# A nanobody on the helical face of a colicin D immunity domain

The surface this nanobody covers is mostly helical, with aromatic and aliphatic side chains from both ends of the target's sequence and some polar groups among them. The target is a colicin D immunity protein domain-containing protein from Eubacteriales.

Target sequence: MNELQNILWRIAEFLGDEAAKENDLSLWLEFFICENYETISAISADIARFLNDDIVDICEQTEPGLEGTQFRKQIADAYYKLLEMVKRVNDANAHQ

Starting nanobody: QVQLQESGGGLVQAGGSLRLSCAASGSTFGFVMSGWYRQAPGKQRELLASIILGAITNYADSVKDRFTISRDNAKNTVYLQINSLKPEDTAVYYCNSRNIDSSRLIADYWGQGTQVTVSS

Here is the predicted structure of the unmutated complex.
Amino acid sequence: MNELQNILWRIAEFLGDEAAKENDLSLWLEFFICENYETISAISADIARFLNDDIVDICEQTEPGLEGTQFRKQIADAYYKLLEMVKRVNDANAHQ
Amino acid sequence: QVQLQESGGGLVQAGGSLRLSCAASGSTFGFVMSGWYRQAPGKQRELLASIILGAITNYADSVKDRFTISRDNAKNTVYLQINSLKPEDTAVYYCNSRNIDSSRLIADYWGQGTQVTVSS
């Protein structure tokens, strides 16, 4: 799996496991998106910006792991948008 | 590779209900999301409901009070309960599976569709 696919899978694992720790995903996302920004941007600049702006902002702004946090809900909402963006990239590549 | 088979469509009177089923066979590797869509003649296919691994659901505003998506993980089957049916719900209903794929970013698999016809 490439770097973008690793992000897609890691978030899905989190969303599929109610016992998964929000802090673990949050720290991993911030690190992995930062470390792999250029590789992901080569796949799609729009996806890389969404990850760095929207996903990382959720990690920074929602205080993951605190009781009553919106982290899981906001990550789920962002993930629906991310999957839609990935579909558009796939469709564009299939027509080329 | 995943094969999807829809069932549960048919003719029903307005106000009635149907339960649509989508049975998946083949590899479950990379599965992330199921969805139900519909397409009426002359219209674009529209997303009605989706469910992410772990039961996080999303609905189109037009159906969210009448339709319910659910999944039986043991049977690899996704359901769409459609209540309070109206003639404008008449369409072919399709299920979709979205998977992470080794050769692409993601792959979409589609069933053949099941007809729902709502009479007045």

Every structure and binding outcome here is computed, not measured. Numbering runs sequentially along each chain, with no antibody scheme. Each design is made from the best one so far, which I call the parent.

At the start, the binder's CDR1 and CDR2 lie across target Trp9, Ala12 and Tyr80, while CDR3 reaches target Gln5, Val86 and Asn90.

## The Tyr80 contact and the end of CDR3

With G30Y/S50T, this binder is predicted to grip the target far worse. In the parent, Gly30 grazes target Trp9 and Ser50 makes a backbone hydrogen bond to target Tyr80. The mutant cannot be placed reliably, so there are no new contacts to inspect, and either mutation could be responsible.

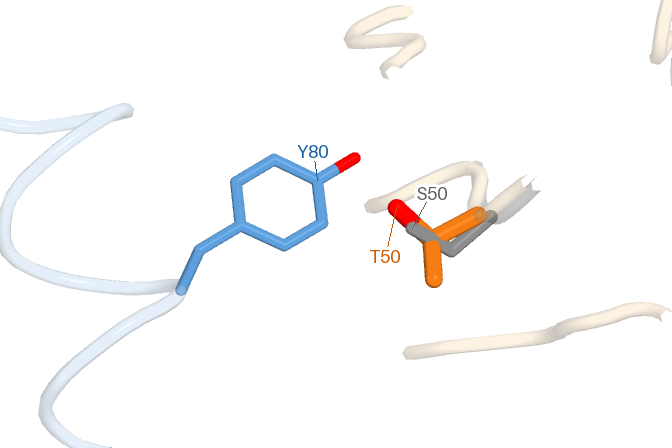
S50T beside target Tyr80, overlaid on the parent's pose, with the old side chain gray, the new one orange and the target blue. These views use one predicted model apiece and draw its polar contacts as dashes; the text counts only contacts that most of the models share.

Once L53Y/L105Q/A107N is in the sequence, predicted affinity is much lower. The parent's Leu53 rests on target Ala12 and Gly16, its Leu105 nestles among target Leu4, Ile43, Val86 and Val89, and its Ala107 skims target Asn90. No dependable complex emerges. A polar glutamine in that greasy pocket is a plausible cause, though it isn't tested alone.

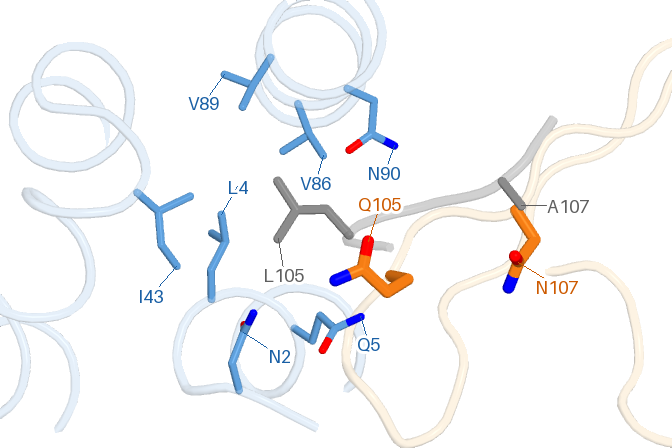
L105Q/A107N on the parent's pose, with target Leu4, Ile43, Val86, Val89 and Asn90.

Let's talk about F31L/L53I/D108Y. It badly hurts modelled binding, leaving the binder's position uncertain. The parent's Phe31 and Asp108 only brush target Trp9 and Lys87, respectively, while its Leu53 lies against target Ala12 and Gly16. An aromatic ring goes, a branch point moves and a charge disappears, and their effects can't be separated.

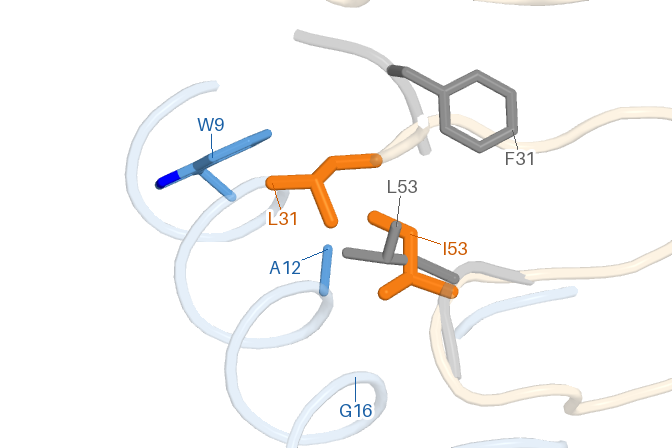
F31L/L53I on the parent's pose, with target Trp9, Ala12 and Gly16.

Should the binder carry D108N alone, its affinity is expected to fall sharply. Binder Asp108 hardly touches target Lys87, yet swapping it for a similarly sized amide leaves no convincing complex. My inference is that charge matters: binder Arg98 sits near that same lysine, and an acid may ease the repulsion between them.

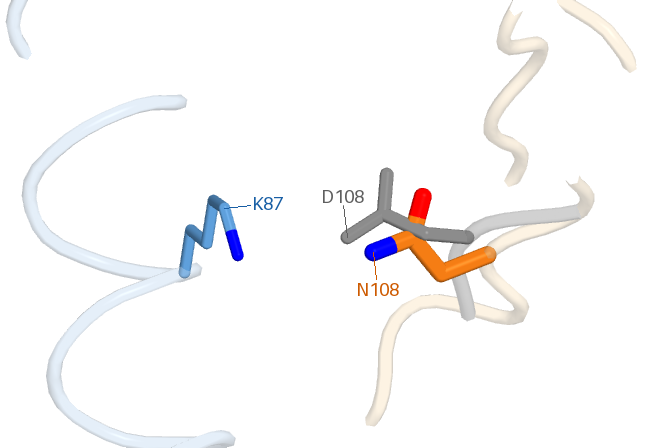
D108N on the parent's pose, with target Lys87.

Honestly, the L105T/A107L mutant looks like a big step backward in the prediction, which finds no settled binding mode. Threonine is shorter and more polar than binder Leu105 and probably underfills the pocket around target Leu4 and Val86. Extra bulk at binder position 107, next to target Asn90, could also contribute. The starting sequence remains the parent.

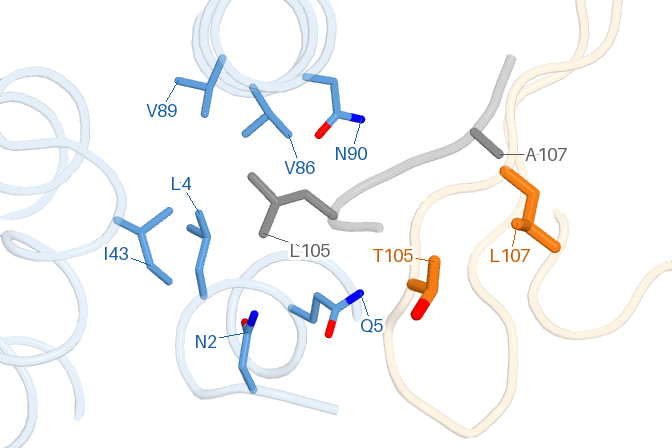
L105T/A107L on the parent's pose, with target Leu4, Ile43, Val86, Val89 and Asn90.

## Along the target's first helix and its neighbors

With F31Y/V32I, the binder is predicted to grip better, and this becomes the parent. Binder Tyr31 grazes target Trp9 as the phenylalanine did, and Ile32 keeps valine's contacts with target Trp9 and Ala12. Meanwhile, binder Leu53 leaves target Gly16, and binder Ile56 loses its backbone hydrogen bond to target Tyr80. Isoleucine may fill the space more snugly, but the contacts don't really explain the gain.

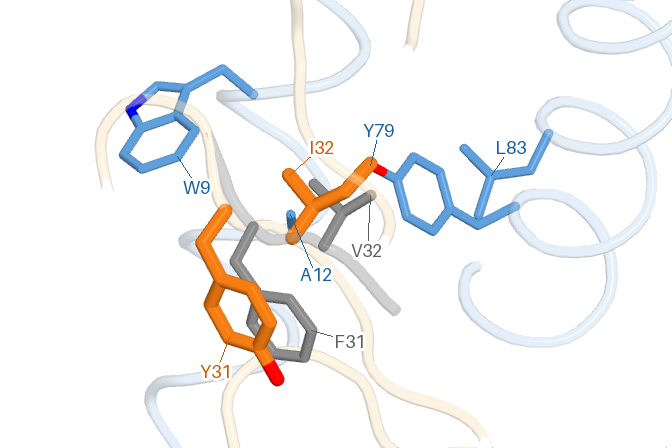
F31Y/V32I with target Trp9, Ala12, Tyr79 and Leu83.

Once L53H/I100Y is in, computed affinity is far lower, with no trustworthy placement. The parent's Leu53 touches target Ala12, and its Ile100 fits against target Met1, Gln5 and Leu8. Both mutations replace aliphatic groups with more polar rings, which may suit these surfaces poorly.

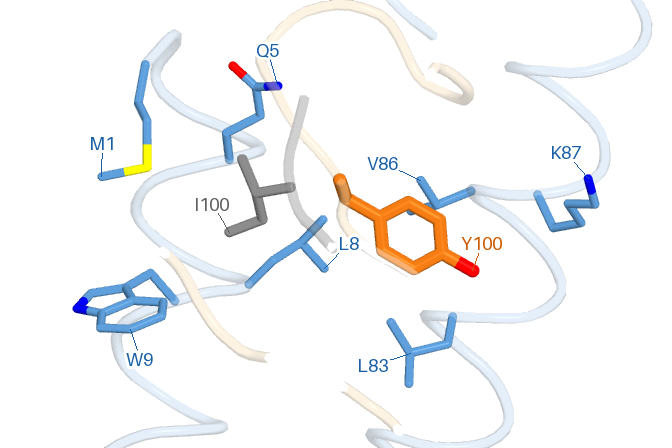
I100Y on the parent's pose, with target Met1, Gln5, Leu8 and Trp9.

Now let's talk about L53W/L105Y. It severely weakens predicted binding. The parent's Leu105 fills its hydrophobic pocket while its backbone hydrogen-bonds to target Gln5 and Asn90, so an oversized ring could disturb packing and bonding together. Tryptophan might equally crowd target Ala12, where binder Leu53 sits. The mutant's structure is too uncertain to decide.

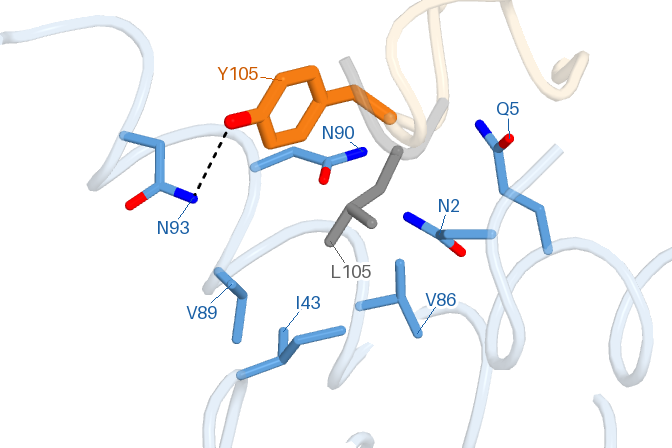
L105Y with target Gln5, Ile43, Val86, Val89 and Asn90.

Should the binder carry I52L/I106A/D108E, its computed affinity drops steeply. In this parent, Ile52 contacts target Ala12, Leu15, Tyr79 and Tyr80, Ile106 lies on target Val86 and Lys87, and Asp108 forms a salt bridge with that lysine. Alanine would give up packing, and the other two swaps alter shape or reach, but there is no reliable complex to show which matters.

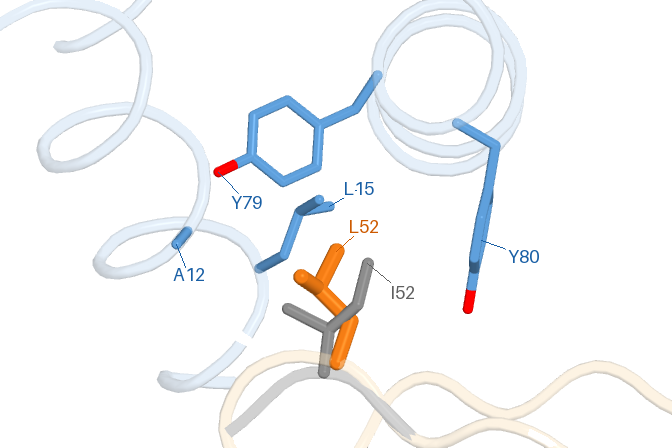
I52L on the parent's pose, with target Ala12, Leu15, Tyr79 and Tyr80.

Frankly, the I52F/D101L mutant looks like a major setback for modelled binding, and it finds no clear seat on the target. Phenylalanine may be too bulky for binder Ile52's niche by target Leu15 and Tyr79. Binder Asp101 bonds to target Gln5 through its backbone, which leucine could also do, provided the loop kept its shape.

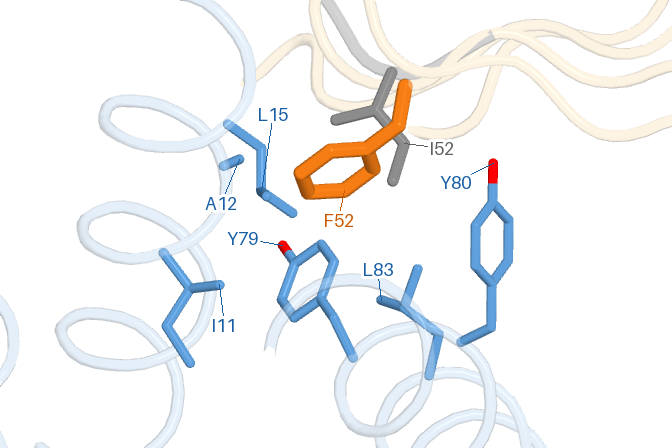
I52F on the parent's pose, with target Ala12, Leu15, Tyr79, Tyr80 and Leu83.

With N99G, the predicted grip is worse. Neither asparagine nor glycine at binder position 99 makes lasting contact with the target, so the contacts offer no explanation. Glycine may loosen CDR3 just before Ile100.

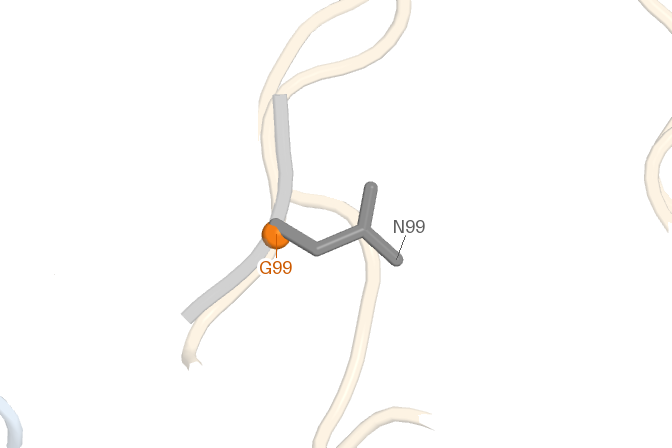
N99G, with no target residue near enough to draw.

Once G30F/I100H is in the sequence, expected affinity is much lower and the docking becomes unreliable. A large ring replaces binder Gly30 at the edge of target Trp9, and histidine replaces the isoleucine that lies against target Met1, Gln5 and Leu8. As with I100Y, I suspect lost aliphatic packing, but the accompanying mutation again clouds the picture.

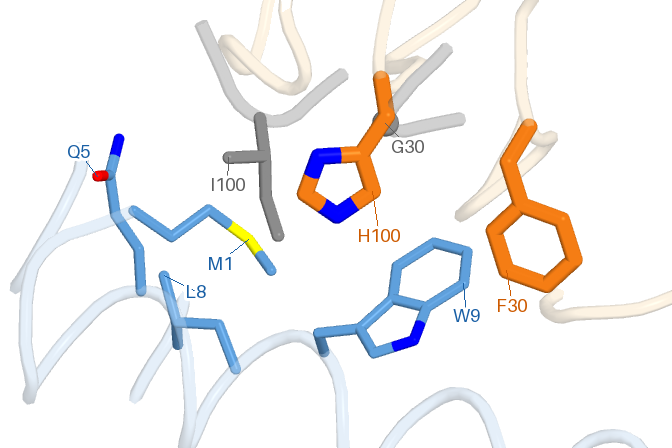
G30F/I100H on the parent's pose, with target Met1, Gln5, Leu8 and Trp9.

## CDR2 and the surface around target Tyr80

Let's look at M33R. It does heavy damage to predicted binding. Binder Met33 lies on target Tyr80 and Leu83, where a flexible nonpolar chain is a natural fit. Arginine yields no credible complex, probably because burying its charge on that patch is costly.

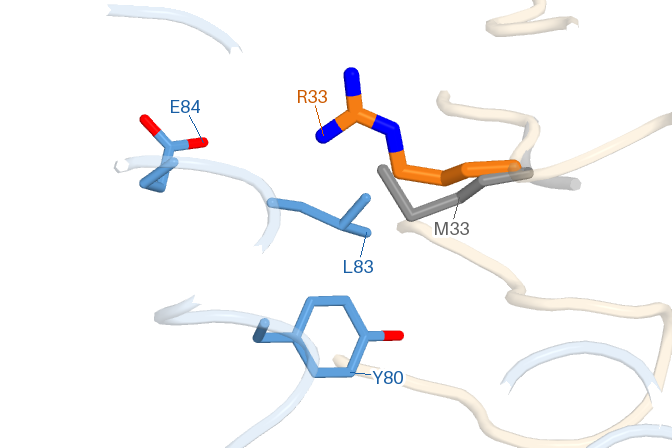
M33R on the parent's pose, with target Tyr80, Leu83 and Glu84.

Should the binder carry L53P, its predicted affinity rises sharply, making this the new parent. Where leucine touches target Ala12, proline reaches both Ala12 and Leu15. Its neighbors shift too: binder Ile32 trades target Ala12 for Leu83, binder Ile52 leaves Ala12, and binder Ile56 gains target Ala76. Binder Ser50 now bonds to target Tyr80 through its backbone instead of its side chain.

Proline is compact and restricts the backbone, so it may hold CDR2 in a shape that seats better. Tyrosine, isoleucine, histidine and tryptophan offer no such constraint, though each was tried here only alongside other mutations.

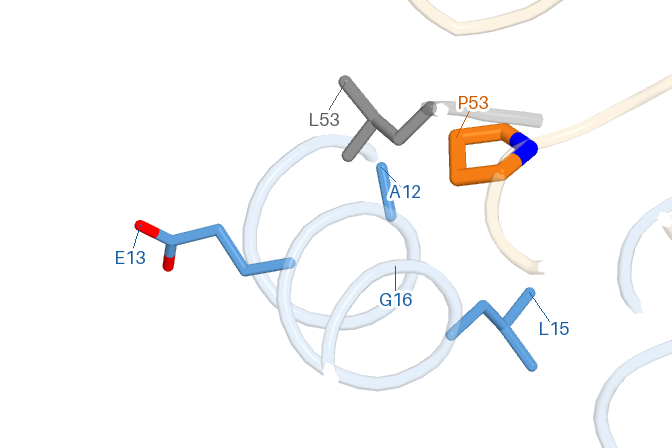
L53P with target Ala12, Glu13, Leu15 and Gly16.

Honestly, the I52M mutant looks like a wash in the prediction, so the parent keeps isoleucine. Binder Met52 holds on to target Tyr80 and exchanges Ala76 for Tyr79. Binder Ile56 gains target Leu15, and binder Ile100 gains target Trp9. Against that, binder Ile32 loses target Leu83, and binder Ser50 and Ile56 lose their backbone bonds to target Tyr80. These changes seem to cancel.

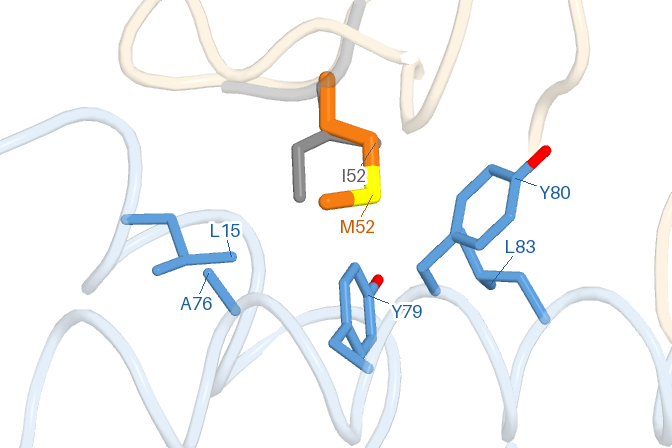
I52M with target Leu15, Ala76, Tyr79, Tyr80 and Leu83.

With F29S/T57A/N58R, the modelled grip is better, and all three mutations pass into the parent. Binder Arg58 keeps asparagine's packing against target Tyr80 and adds a salt bridge to target Asp77. Binder position 29 stays off the interface, and 57 still only skims Tyr80. Elsewhere, binder Ser50 gains packing on that ring, while binder Leu105 loses target Ile43. The salt bridge is the likeliest benefit, although no design isolates it.

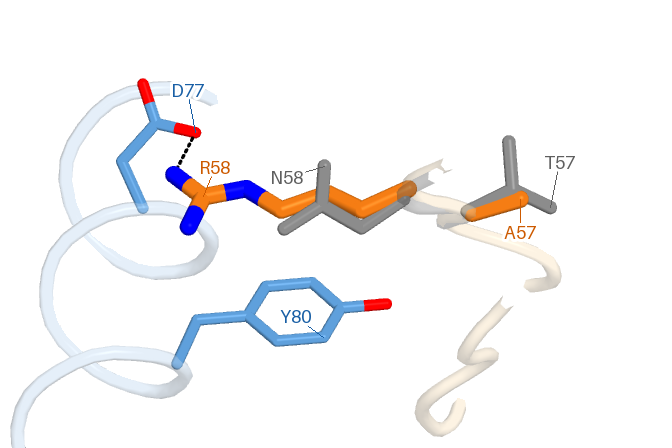
T57A/N58R with target Asp77 and Tyr80.

Once G30M/S50W/A57E is added, predicted affinity is lower. Binder Met30 lies against target Met1 and Trp9, where glycine barely reaches Trp9. Binder Trp50 retains serine's packing and backbone bond with target Tyr80, and Glu57 only grazes that ring, as alanine does. The contacts don't account for the loss, but they show that touching more of the target needn't help.

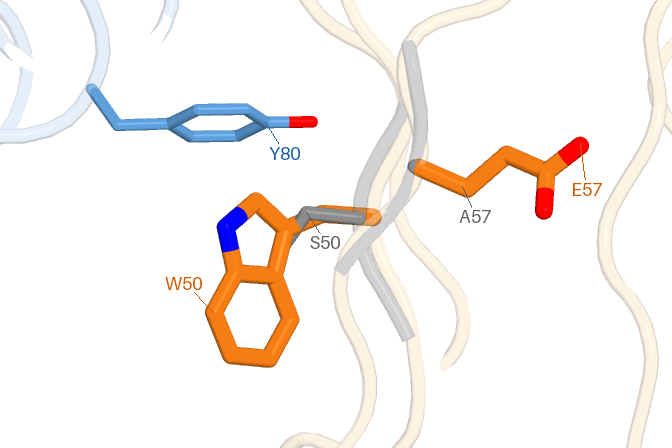
S50W/A57E with target Tyr80.

Let's talk about R58F/I100Y. It greatly harms computed binding, and the complex is no longer well defined. Phenylalanine cannot reproduce binder Arg58's salt bridge to target Asp77, and tyrosine again replaces binder Ile100 against target Met1, Gln5 and Leu8. Either could explain the drop, and the parent stays.

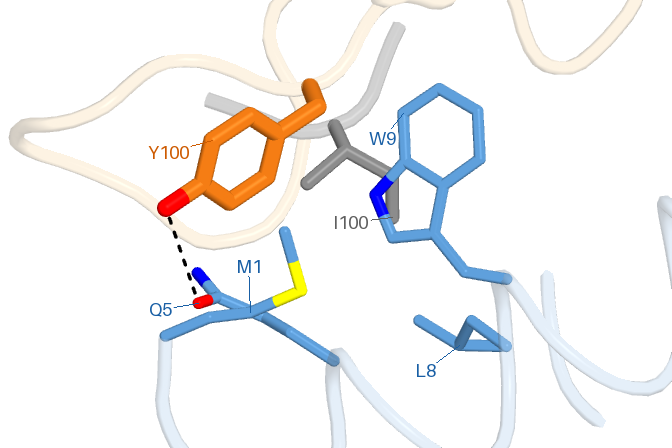
I100Y with target Met1, Gln5, Leu8 and Trp9.

## The interface as a whole

The best design carries F29S/F31Y/V32I/L53P/T57A/N58R. Its complex is confidently modelled, and it is predicted to bind far better than the starting nanobody.

Final sequence: QVQLQESGGGLVQAGGSLRLSCAASGSTSGYIMSGWYRQAPGKQRELLASIIPGAIARYADSVKDRFTISRDNAKNTVYLQINSLKPEDTAVYYCNSRNIDSSRLIADYWGQGTQVTVSS

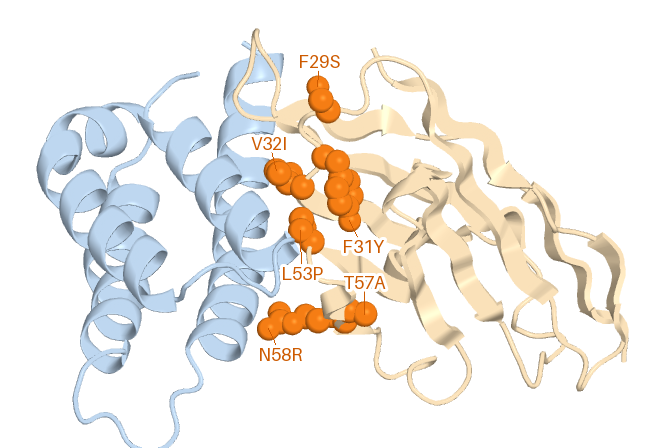
The whole final complex, with the target pale blue, the binder pale orange and side chains that differ from the start as orange spheres.

In CDR1 and CDR2, the predictions favor moderately sized nonpolar side chains: binder Ile32 on target Trp9 and Leu83, Met33 on target Tyr80 and Leu83, and Ile52 on target Ala76, Tyr79 and Tyr80, where methionine does about as well. Proline at binder position 53, facing target Ala12 and Leu15, is the clearest single gain. The CDR2 backbone hydrogen-bonds to target Tyr80, and a long positive side chain at binder position 58 appears to suit target Asp77.

In CDR3, they favor aliphatic Ile100, Leu105 and Ile106, backbone hydrogen bonds to target Gln5 and Asn90, and acidic Asp108 opposite target Lys87.

The clearest things to avoid in the binder, going by single mutations, are arginine at 33, glycine at 99 and neutralizing Asp108. Aromatic rings at 53, 100 or 105 and polar replacements for Leu105 also fare poorly in the predictions, but only ever appear with other mutations, so treat those warnings as less certain.